The target is a PAS domain-containing protein from Candidatus Aquicultor secundus, possibly a single domain of it: DDIGQRKRTEEALRASEKKLRDITSALGEGIFVLNGDGRLTFMNSEAERLLGWTEAELLGKDVHQAIHYQRADGNPILDEDCPILNVIETGKTYHTDDDVFTRRGGQLLPVSYVSTPIIENGKVVASVTAFFDITERKRAVQKKKAKHRA

The starting design is a 70-residue minibinder: SSPLERTEEFNARPLKVALVHNLSAKGIDVDDPETKRVIDRLLELYAADDTEGLLRVFRDFVDDFRRRNQ

Computed backbone of the complex, before any changes:
Amino acid sequence: DDIGQRKRTEEALRASEKKLRDITSALGEGIFVLNGDGRLTFMNSEAERLLGWTEAELLGKDVHQAIHYQRADGNPILDEDCPILNVIETGKTYHTDDDVFTRRGGQLLPVSYVSTPIIENGKVVASVTAFFDITERKRAVQKKKAKHRA
Amino acid sequence: SSPLERTEEFNARPLKVALVHNLSAKGIDVDDPETKRVIDRLLELYAADDTEGLLRVFRDFVDDFRRRNQ
């Protein structure tokens, strides 16, 4: 019946999301997925650990306002200037090794990320962002620069 | 397409994005045909619900790449 089919579909979706969550977290990659309005629909455990938010706390929320509202110098990032929201607007993939997210509580998190649109029938219906914490990479680079000058 | 098919394809895309980003960050050429074949194999293992096999193939590939390029 209609109710039984809906339940089986929901169980299959939940199992598939758990599988995705487990695998991507084992890779050490933070993942979040946005719908076409820039609102969170999925976040894996590694993203939760790195950002300090649970999926439940951010589900349906505007991710730009939650984690990408400021630059490294504290100056605001407006919606129209956010590369992640721009992926949804333009349908073009964006990659950077030099940005920050803002953790729960306001601490900056240096990140490398790629954000990729999901397009169906010519319309962006979602985006996927995969990211790493690059704090240690940046520290290693600074140590090499200091050593080279000395 | 059915909701189940769409959901499975939808969830495989975040994995593919993560694999490509992860391998590229390790210095692996993700446009290389061998790397593309490995990514396809990993996605097949994902579709087959073989998480342990997926992670083993991934680790073996990365370890093998590092040995060849040390």
């Amino acid at each position: 019946d209609d109710i039984g089919q809906r339940k089986r579909t929901e169980e299959a979706l939940r199992a598939s999301e758990k599988k995705l969550r487990d695998i991507t977290s084992a890779l050490g990659e933070g993942i979040f997925v946005l719908n076409g309005d820039g609102r969170l629909t999925f976040m894996n455990s590694e993203a939760e650990r790195l950002l300090g938010w649970t999926e439940a706390e951010l589900l349906g929320k505007d991710v730009h306002q939650a984690i990408h509202y400021q630059r490294a110098d504290g100056n605001p990032i407006l919606d129209e200037d956010c590369p992640i929201l721009n992926v949804i607007e333009t349908g073009k993939t964006y990659h950077t090794d030099d940005d920050v997210f803002t953790r729960r509580g306001g601490q900056l998190l240096p990140v490398s990320y790629v954000s990729t649109p999901i397009i169906e029938n010519g319309k962006v219906v979602a985006s996927v962002t995969a990211f790493f914490d690059i704090t240690e990479r940046k520290r290693a680079v600074q140590k090499k620069k200091a050593k080279h000058r000395a | 397409s059915s909701p189940l098919e769409r959901t499975e394809e939808f969830n495989a895309r975040p994995l593919k994005v993560a694999l490509v980003h992860n391998l590229s960050a390790k210095g692996i050429d993700v446009d290389d045909p061998e790397t593309k074949r490995v990514i396809d194999r990993l996605l097949e293992l994902y579709a087959a619900d073989d998480t342990e096999g997926l992670l083993r193939v991934f680790r073996d590939f990365v370890d093998d790449f590092r040995r060849r390029n040390q």

The site has a helical side, with target Lys19, Leu20, Ile23 and Leu27, and a sheet side, with target Thr116, Ile118, Val128 and Phe132. The binder's first helix touches both, while its second and third helices rest against the helical side. All structures here, and all effects on binding, come from computation rather than experiment. Each round mutates the best binder so far, called the reference.

Round 1 changes Ala18 to Ile in the first helix, where the alanine lies against target Glu29 and Ile31. The mutation is predicted to destabilize the complex and is dropped. Isoleucine reaches target Thr24, Ile31 and Ala130, but binder Val17, Leu19 and His21 all lose some packing. The branched side chain probably props the helix away from the surface.

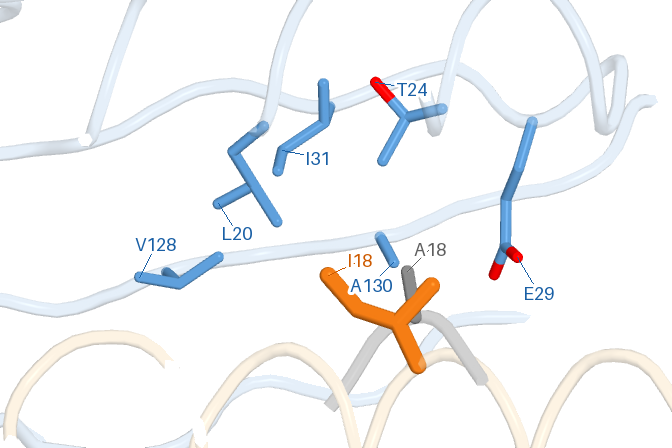
Ala18 to Ile near target Thr24, Glu29, Ile31 and Ala130, with the old side chain gray, the new one orange and target residues blue. Each close-up shows one of several predicted models, with close polar atoms joined by dashes; a bond that most other predictions lack is treated as absent in the text.

Round 2 pairs Phe10 to Thr with Arg13 to Leu. Both original residues lean on target Ile118. Predicted stability is about the same, so the reference stays. Thr10 only grazes the target, while Leu13 meets target Ile118 and Val128. New hydrophobic packing may offset the loss of the ring.

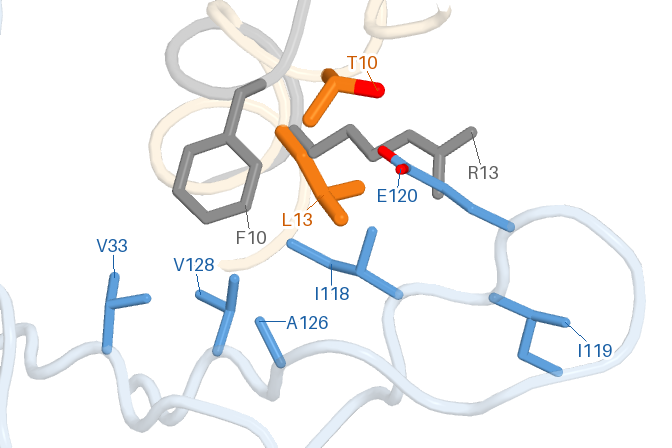
Phe10 to Thr and Arg13 to Leu, with target Ile118, Glu120 and Val128.

Round 3 makes Phe10 to Tyr and Leu15 to Glu. The phenylalanine contacts target Ile118, and the leucine sits loosely over target Leu20, Ile23, Thr24 and Leu27. Together the mutations are predicted to destabilize the complex, and neither is kept. The binder shifts, leaving both new residues with only marginal contact. A carboxylate beside a hydrophobic patch is a plausible cause, though the tyrosine may contribute.

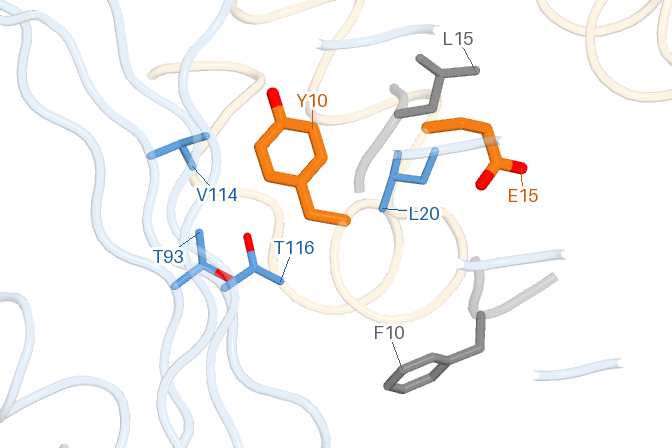
Phe10 to Tyr and Leu15 to Glu near target Leu20 and Thr116, with the old binder laid onto the new pose.

Round 4 combines Arg6 to Gln with Val17 to Met. Arg6 has no lasting target contact, whereas Val17 sits on target Thr116 and Val128. The prediction is a destabilized complex, so the pair is discarded. Methionine extends across target Val114, Val128, Thr129 and Ala130, and binder Pro14 loses target Val128. The longer side chain may disturb a close fit against the sheet.

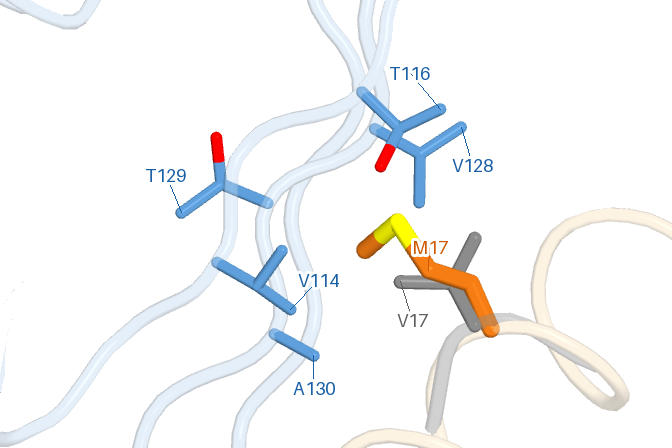
Val17 to Met among target Val114, Thr116, Val128 and Ala130.

Round 5 changes Ala25 to Ser, at a first-helix position facing target Phe132. No appreciable change in stability is predicted, and alanine stays. Serine touches the same ring, and its hydroxyl apparently adds little.

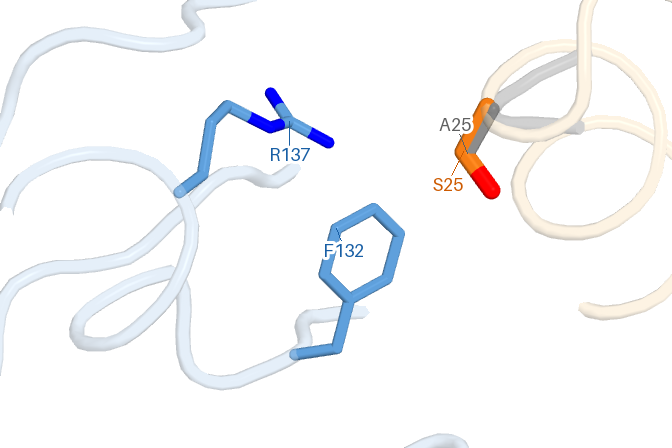
Ala25 to Ser beside target Phe132 and Arg137.

Round 6 makes Glu8 to Lys and Leu15 to Met. Glu8 has no steady partner on the target, and Leu15 only brushes the helical side. This pair is predicted to stabilize the complex, and the design becomes the reference. Lys8 remains out of contact, but Met15 settles onto target Leu20 and Ile23. Flexible, unbranched methionine probably fits this hydrophobic patch better, although an effect of the charge reversal cannot be excluded.

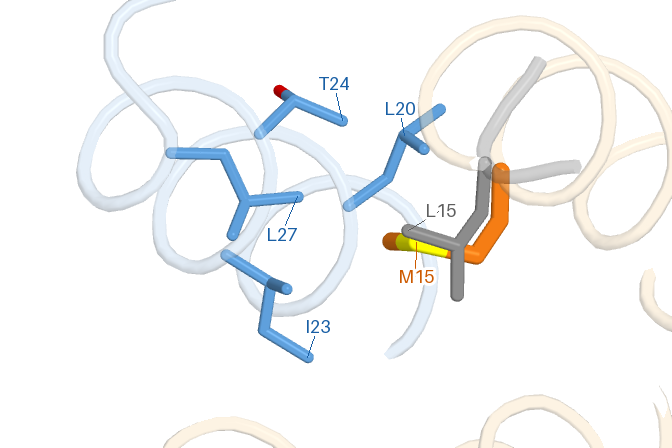
Leu15 to Met, with target Leu20, Ile23, Thr24 and Leu27.

Round 7 changes Arg13 to Asn, replacing a side chain that lies along target Ile118. The mutation is predicted to destabilize the complex and is not retained. Asparagine makes no steady contact, and binder Phe10 also loses target Ile118 and Ala126. Since leucine is tolerated here in round 2, arginine's hydrocarbon stem may matter more than its charge.

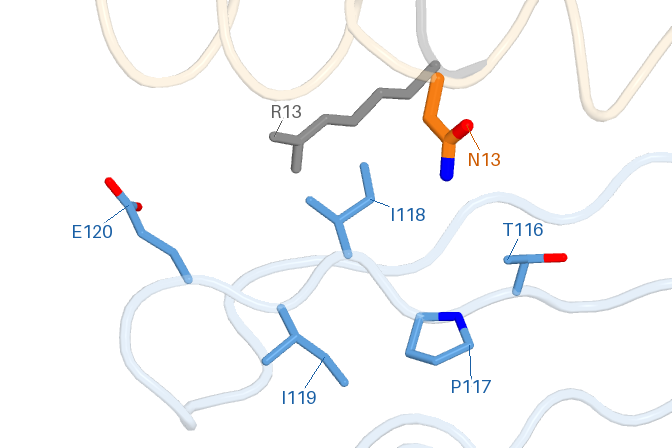
Arg13 to Asn near target Thr116, Ile118 and Glu120.

Round 8 takes Leu55 to Arg in the third helix, where the leucine touches target Ala26. The complex is predicted to be destabilized, so leucine stays. Arginine merely skims target Asp22 and Ala26, with no salt bridge. Trading hydrophobic packing for an unpaired charge likely outweighs the contacts gained elsewhere.

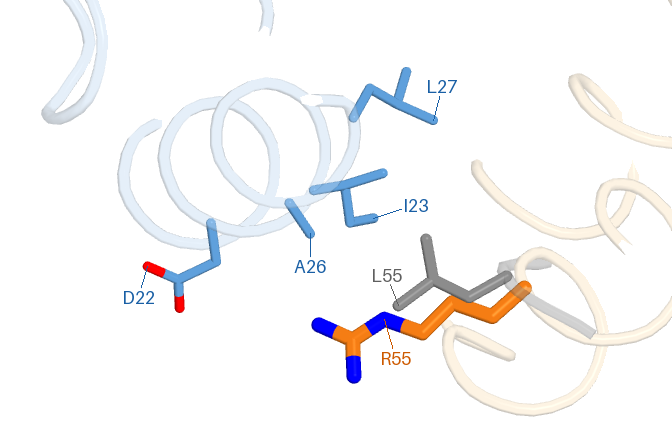
Leu55 to Arg, with target Asp22, Ile23, Ala26 and Leu27.

Round 9 changes Val17 to Ala, over target Thr116 and Val128. This is predicted to destabilize the complex greatly, and the reference stands. Alanine hardly reaches target Val114 and Thr116, and no other contacts change. Removing two methyl groups probably leaves a cavity between helix and sheet.

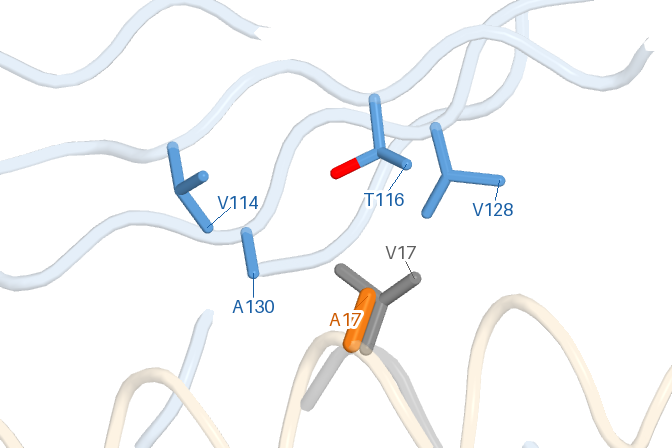
Val17 to Ala against target Val114, Thr116 and Val128.

Round 10 joins His21 to Asn with Asn22 to Met. The histidine hydrogen bonds to target Glu29 and covers the sheet around Val114 and Phe132, while Asn22 bonds to the backbone of target Leu27. Predicted stability hardly moves, and the pair is not adopted. The binder repositions: Asn21 hydrogen bonds to target Thr116 and the backbone of target Val114 and Val128, and Met22 lies among target Thr24, Leu27, Glu29 and Ile31. Binder Lys26 also forms a salt bridge with target Glu29. One network seems to replace another of similar worth.

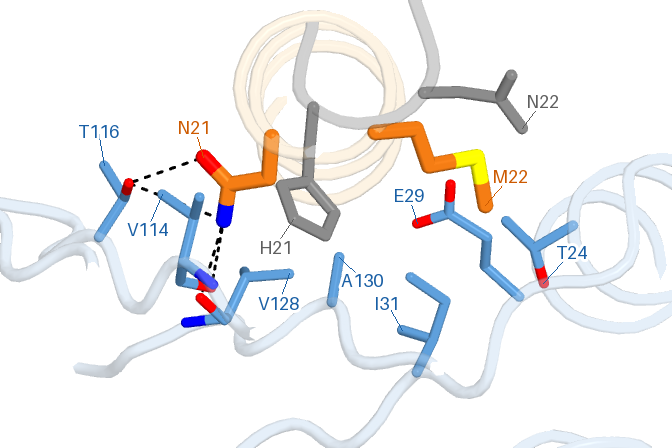
His21 to Asn and Asn22 to Met, with target Thr24, Glu29, Val114 and Thr116.

Round 11 mutates Ala25 to Phe, where the methyl group meets target Phe132. The change is predicted to stabilize the complex and is carried forward. The ring contacts target Ser112, Phe132, Ile134 and Arg137, and the residue's backbone hydrogen bonds to that arginine. A large side chain likely covers surface that neither alanine nor serine can reach.

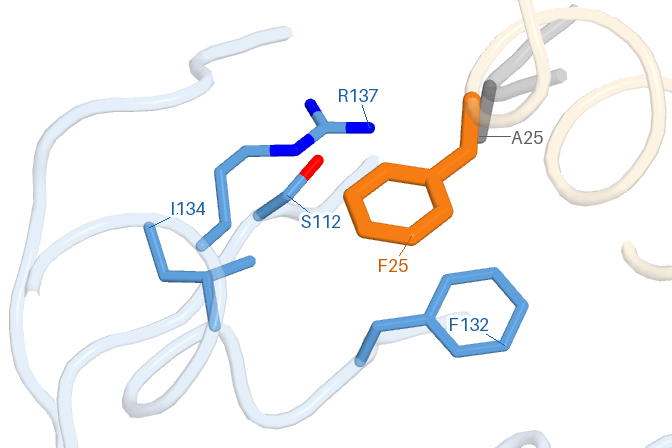
Ala25 to Phe among target Ser112, Phe132, Ile134 and Arg137.

Round 12 makes Phe10 to Thr and Asp49 to Gly. The ring rests on target Ile118 and Ala126, and the aspartate, in a binder loop, forms a salt bridge with target Lys19. The complex is predicted to be about as stable as before, and the reference is unchanged. Both replacements have little contact with the target, which suggests that neither the ring nor the salt bridge is essential.

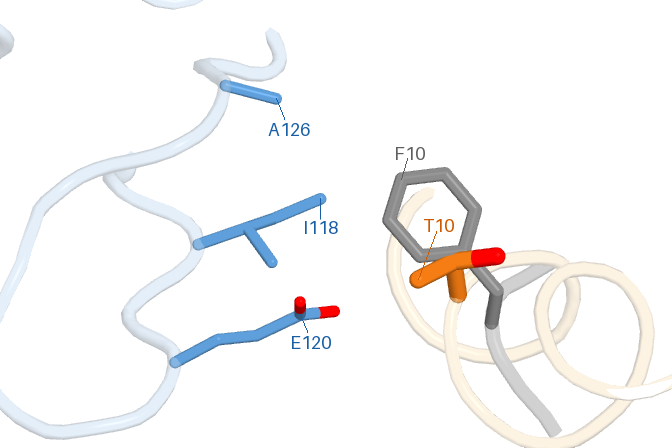
Phe10 to Thr near target Ile118, Glu120 and Ala126.

Round 13 combines Pro14 to Leu with Leu43 to Met. The proline touches target Leu20 and Val128, while Leu43, in the second helix, has no steady target contact. The prediction is a stabilized complex, and both mutations enter the reference. Leu14 keeps the proline's partners and adds target Val33, whereas Met43 stays off the interface. Leucine may fill the space better and, having a backbone NH, suit the helix better, but its contribution is not isolated.

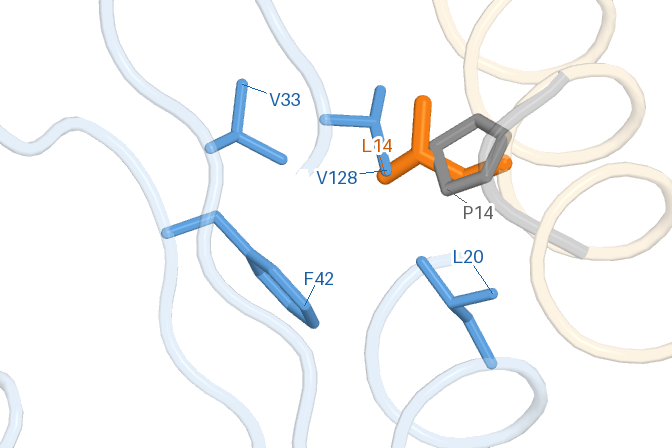
Pro14 to Leu, with target Leu20, Val33, Phe42 and Val128.

Round 14 changes Asp49 to Trp and Leu55 to Val. The aspartate pairs with target Lys19, and the leucine now lies on target Ala26 and Leu27. The predicted effect is neutral, so neither is kept. Tryptophan spreads over target Ala15, Ser16 and Lys19, valine retains target Leu27, and binder Arg59 bonds to the backbone of target Ala26. Gains and losses may roughly cancel.

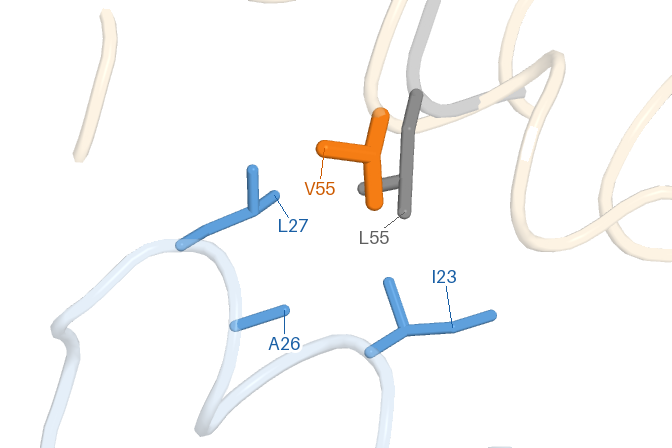
Leu55 to Val beside target Ile23, Ala26 and Leu27.

Round 15 makes Lys16 to Tyr in the first helix and Ala47 to Arg in the second. Neither original residue steadily touches the target. Stability is predicted to be essentially unchanged, and the reference holds. The new side chains also find no target partner, which probably explains the result.

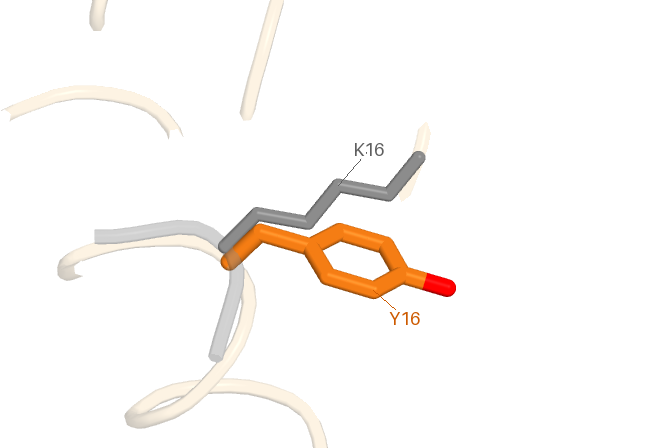
Lys16 to Tyr, with no target residue close enough to be drawn.

Round 16 pairs Asp49 to Leu with Thr51 to Leu. Asp49 bridges to target Lys19, and Thr51, in the third helix, contacts target Ile23. The mutations are predicted to destabilize the complex severely and are dropped. Each leucine still touches the same partner, so the contacts do not explain so large a loss. Because designs with glycine or tryptophan at position 49 hold up, suspicion falls on Leu51, without proof.

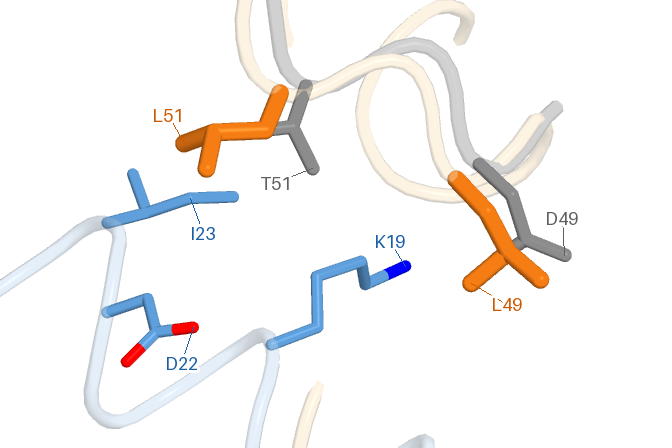
Asp49 to Leu and Thr51 to Leu, with target Lys19, Asp22 and Ile23.

Round 17 changes Leu54 to Phe, at another third-helix position on target Ile23. The prediction shows little difference in stability, and leucine remains. The ring adds target Leu27, but binder Leu55 loses that same contact, so packing seems simply to be redistributed.

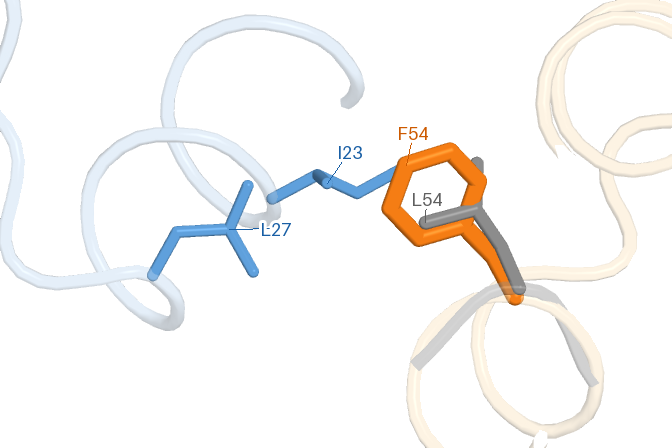
Leu54 to Phe against target Ile23 and Leu27.

Round 18 makes Val17 to Thr and Ala18 to Arg. The valine sits on target Thr116 and Val128, and the alanine is now only lightly in contact around target Glu29 and Ile31. The pair is predicted to destabilize the complex strongly and is rejected. Threonine has no steady contact, arginine presses against target Glu29 and Ile31, and binder His21 loses its hydrogen bond to target Glu29. Both polarity at position 17 and crowding at position 18 may be responsible.

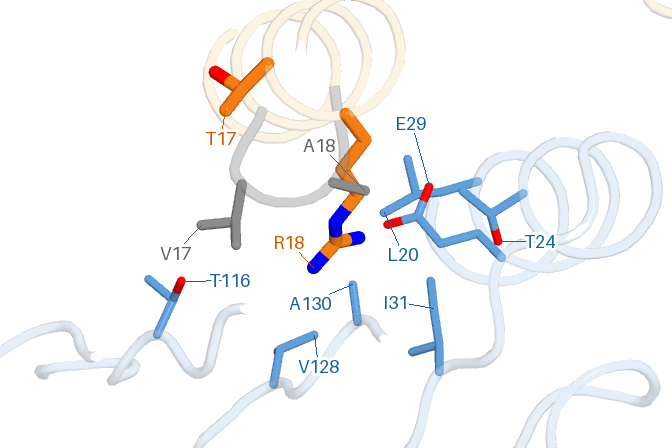
Val17 to Thr and Ala18 to Arg, with target Glu29, Ile31, Thr116 and Val128.

The best design overall is the reference from round 13, carrying Glu8 to Lys, Pro14 to Leu, Leu15 to Met, Ala25 to Phe and Leu43 to Met. It is predicted to form a far more stable complex than the starting design, and its interface is modelled with confidence.

Its sequence is: SSPLERTKEFNARLMKVALVHNLSFKGIDVDDPETKRVIDRLMELYAADDTEGLLRVFRDFVDDFRRRNQ

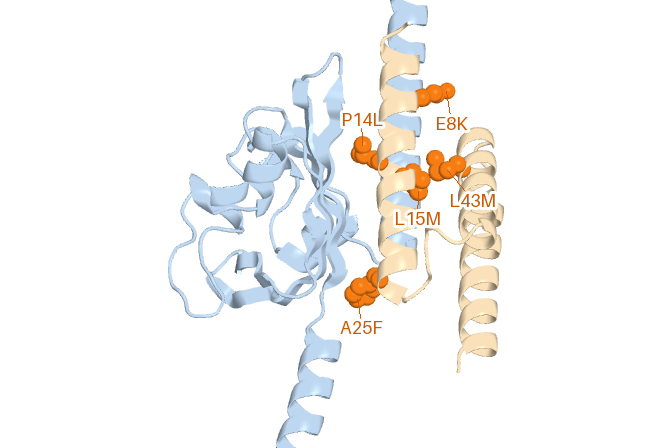
The whole final complex, with the target pale blue, the binder pale orange and side chains that differ from the start as orange spheres.

Against this target, the predictions favor a first helix that fits closely to both sides of the site. Binder position 17 has the clearest preference, for valine: alanine is very costly, and designs with methionine or threonine also lose ground. The favored design has leucine at 14 on target Leu20, Val33 and Val128, and methionine at 15 on target Leu20 and Ile23, though each arrives with a second mutation. Phenylalanine at 25, by target Phe132 and Arg137, is predicted to help on its own. Position 13 appears to need enough hydrocarbon to reach target Ile118, and position 18 is best left small. Binder His21 and Asn22 supply hydrogen bonds, although another arrangement does about as well.

In the third helix, the predictions favor keeping threonine at 51 and hydrophobic residues at 54 and 55, over target Ile23 and Leu27. Binder Phe10 and Asp49 appear more replaceable. The changes to avoid are a cavity or polar group at 17, bulk at 18, a short polar residue at 13, and charge at 55 or, less certainly, at 15.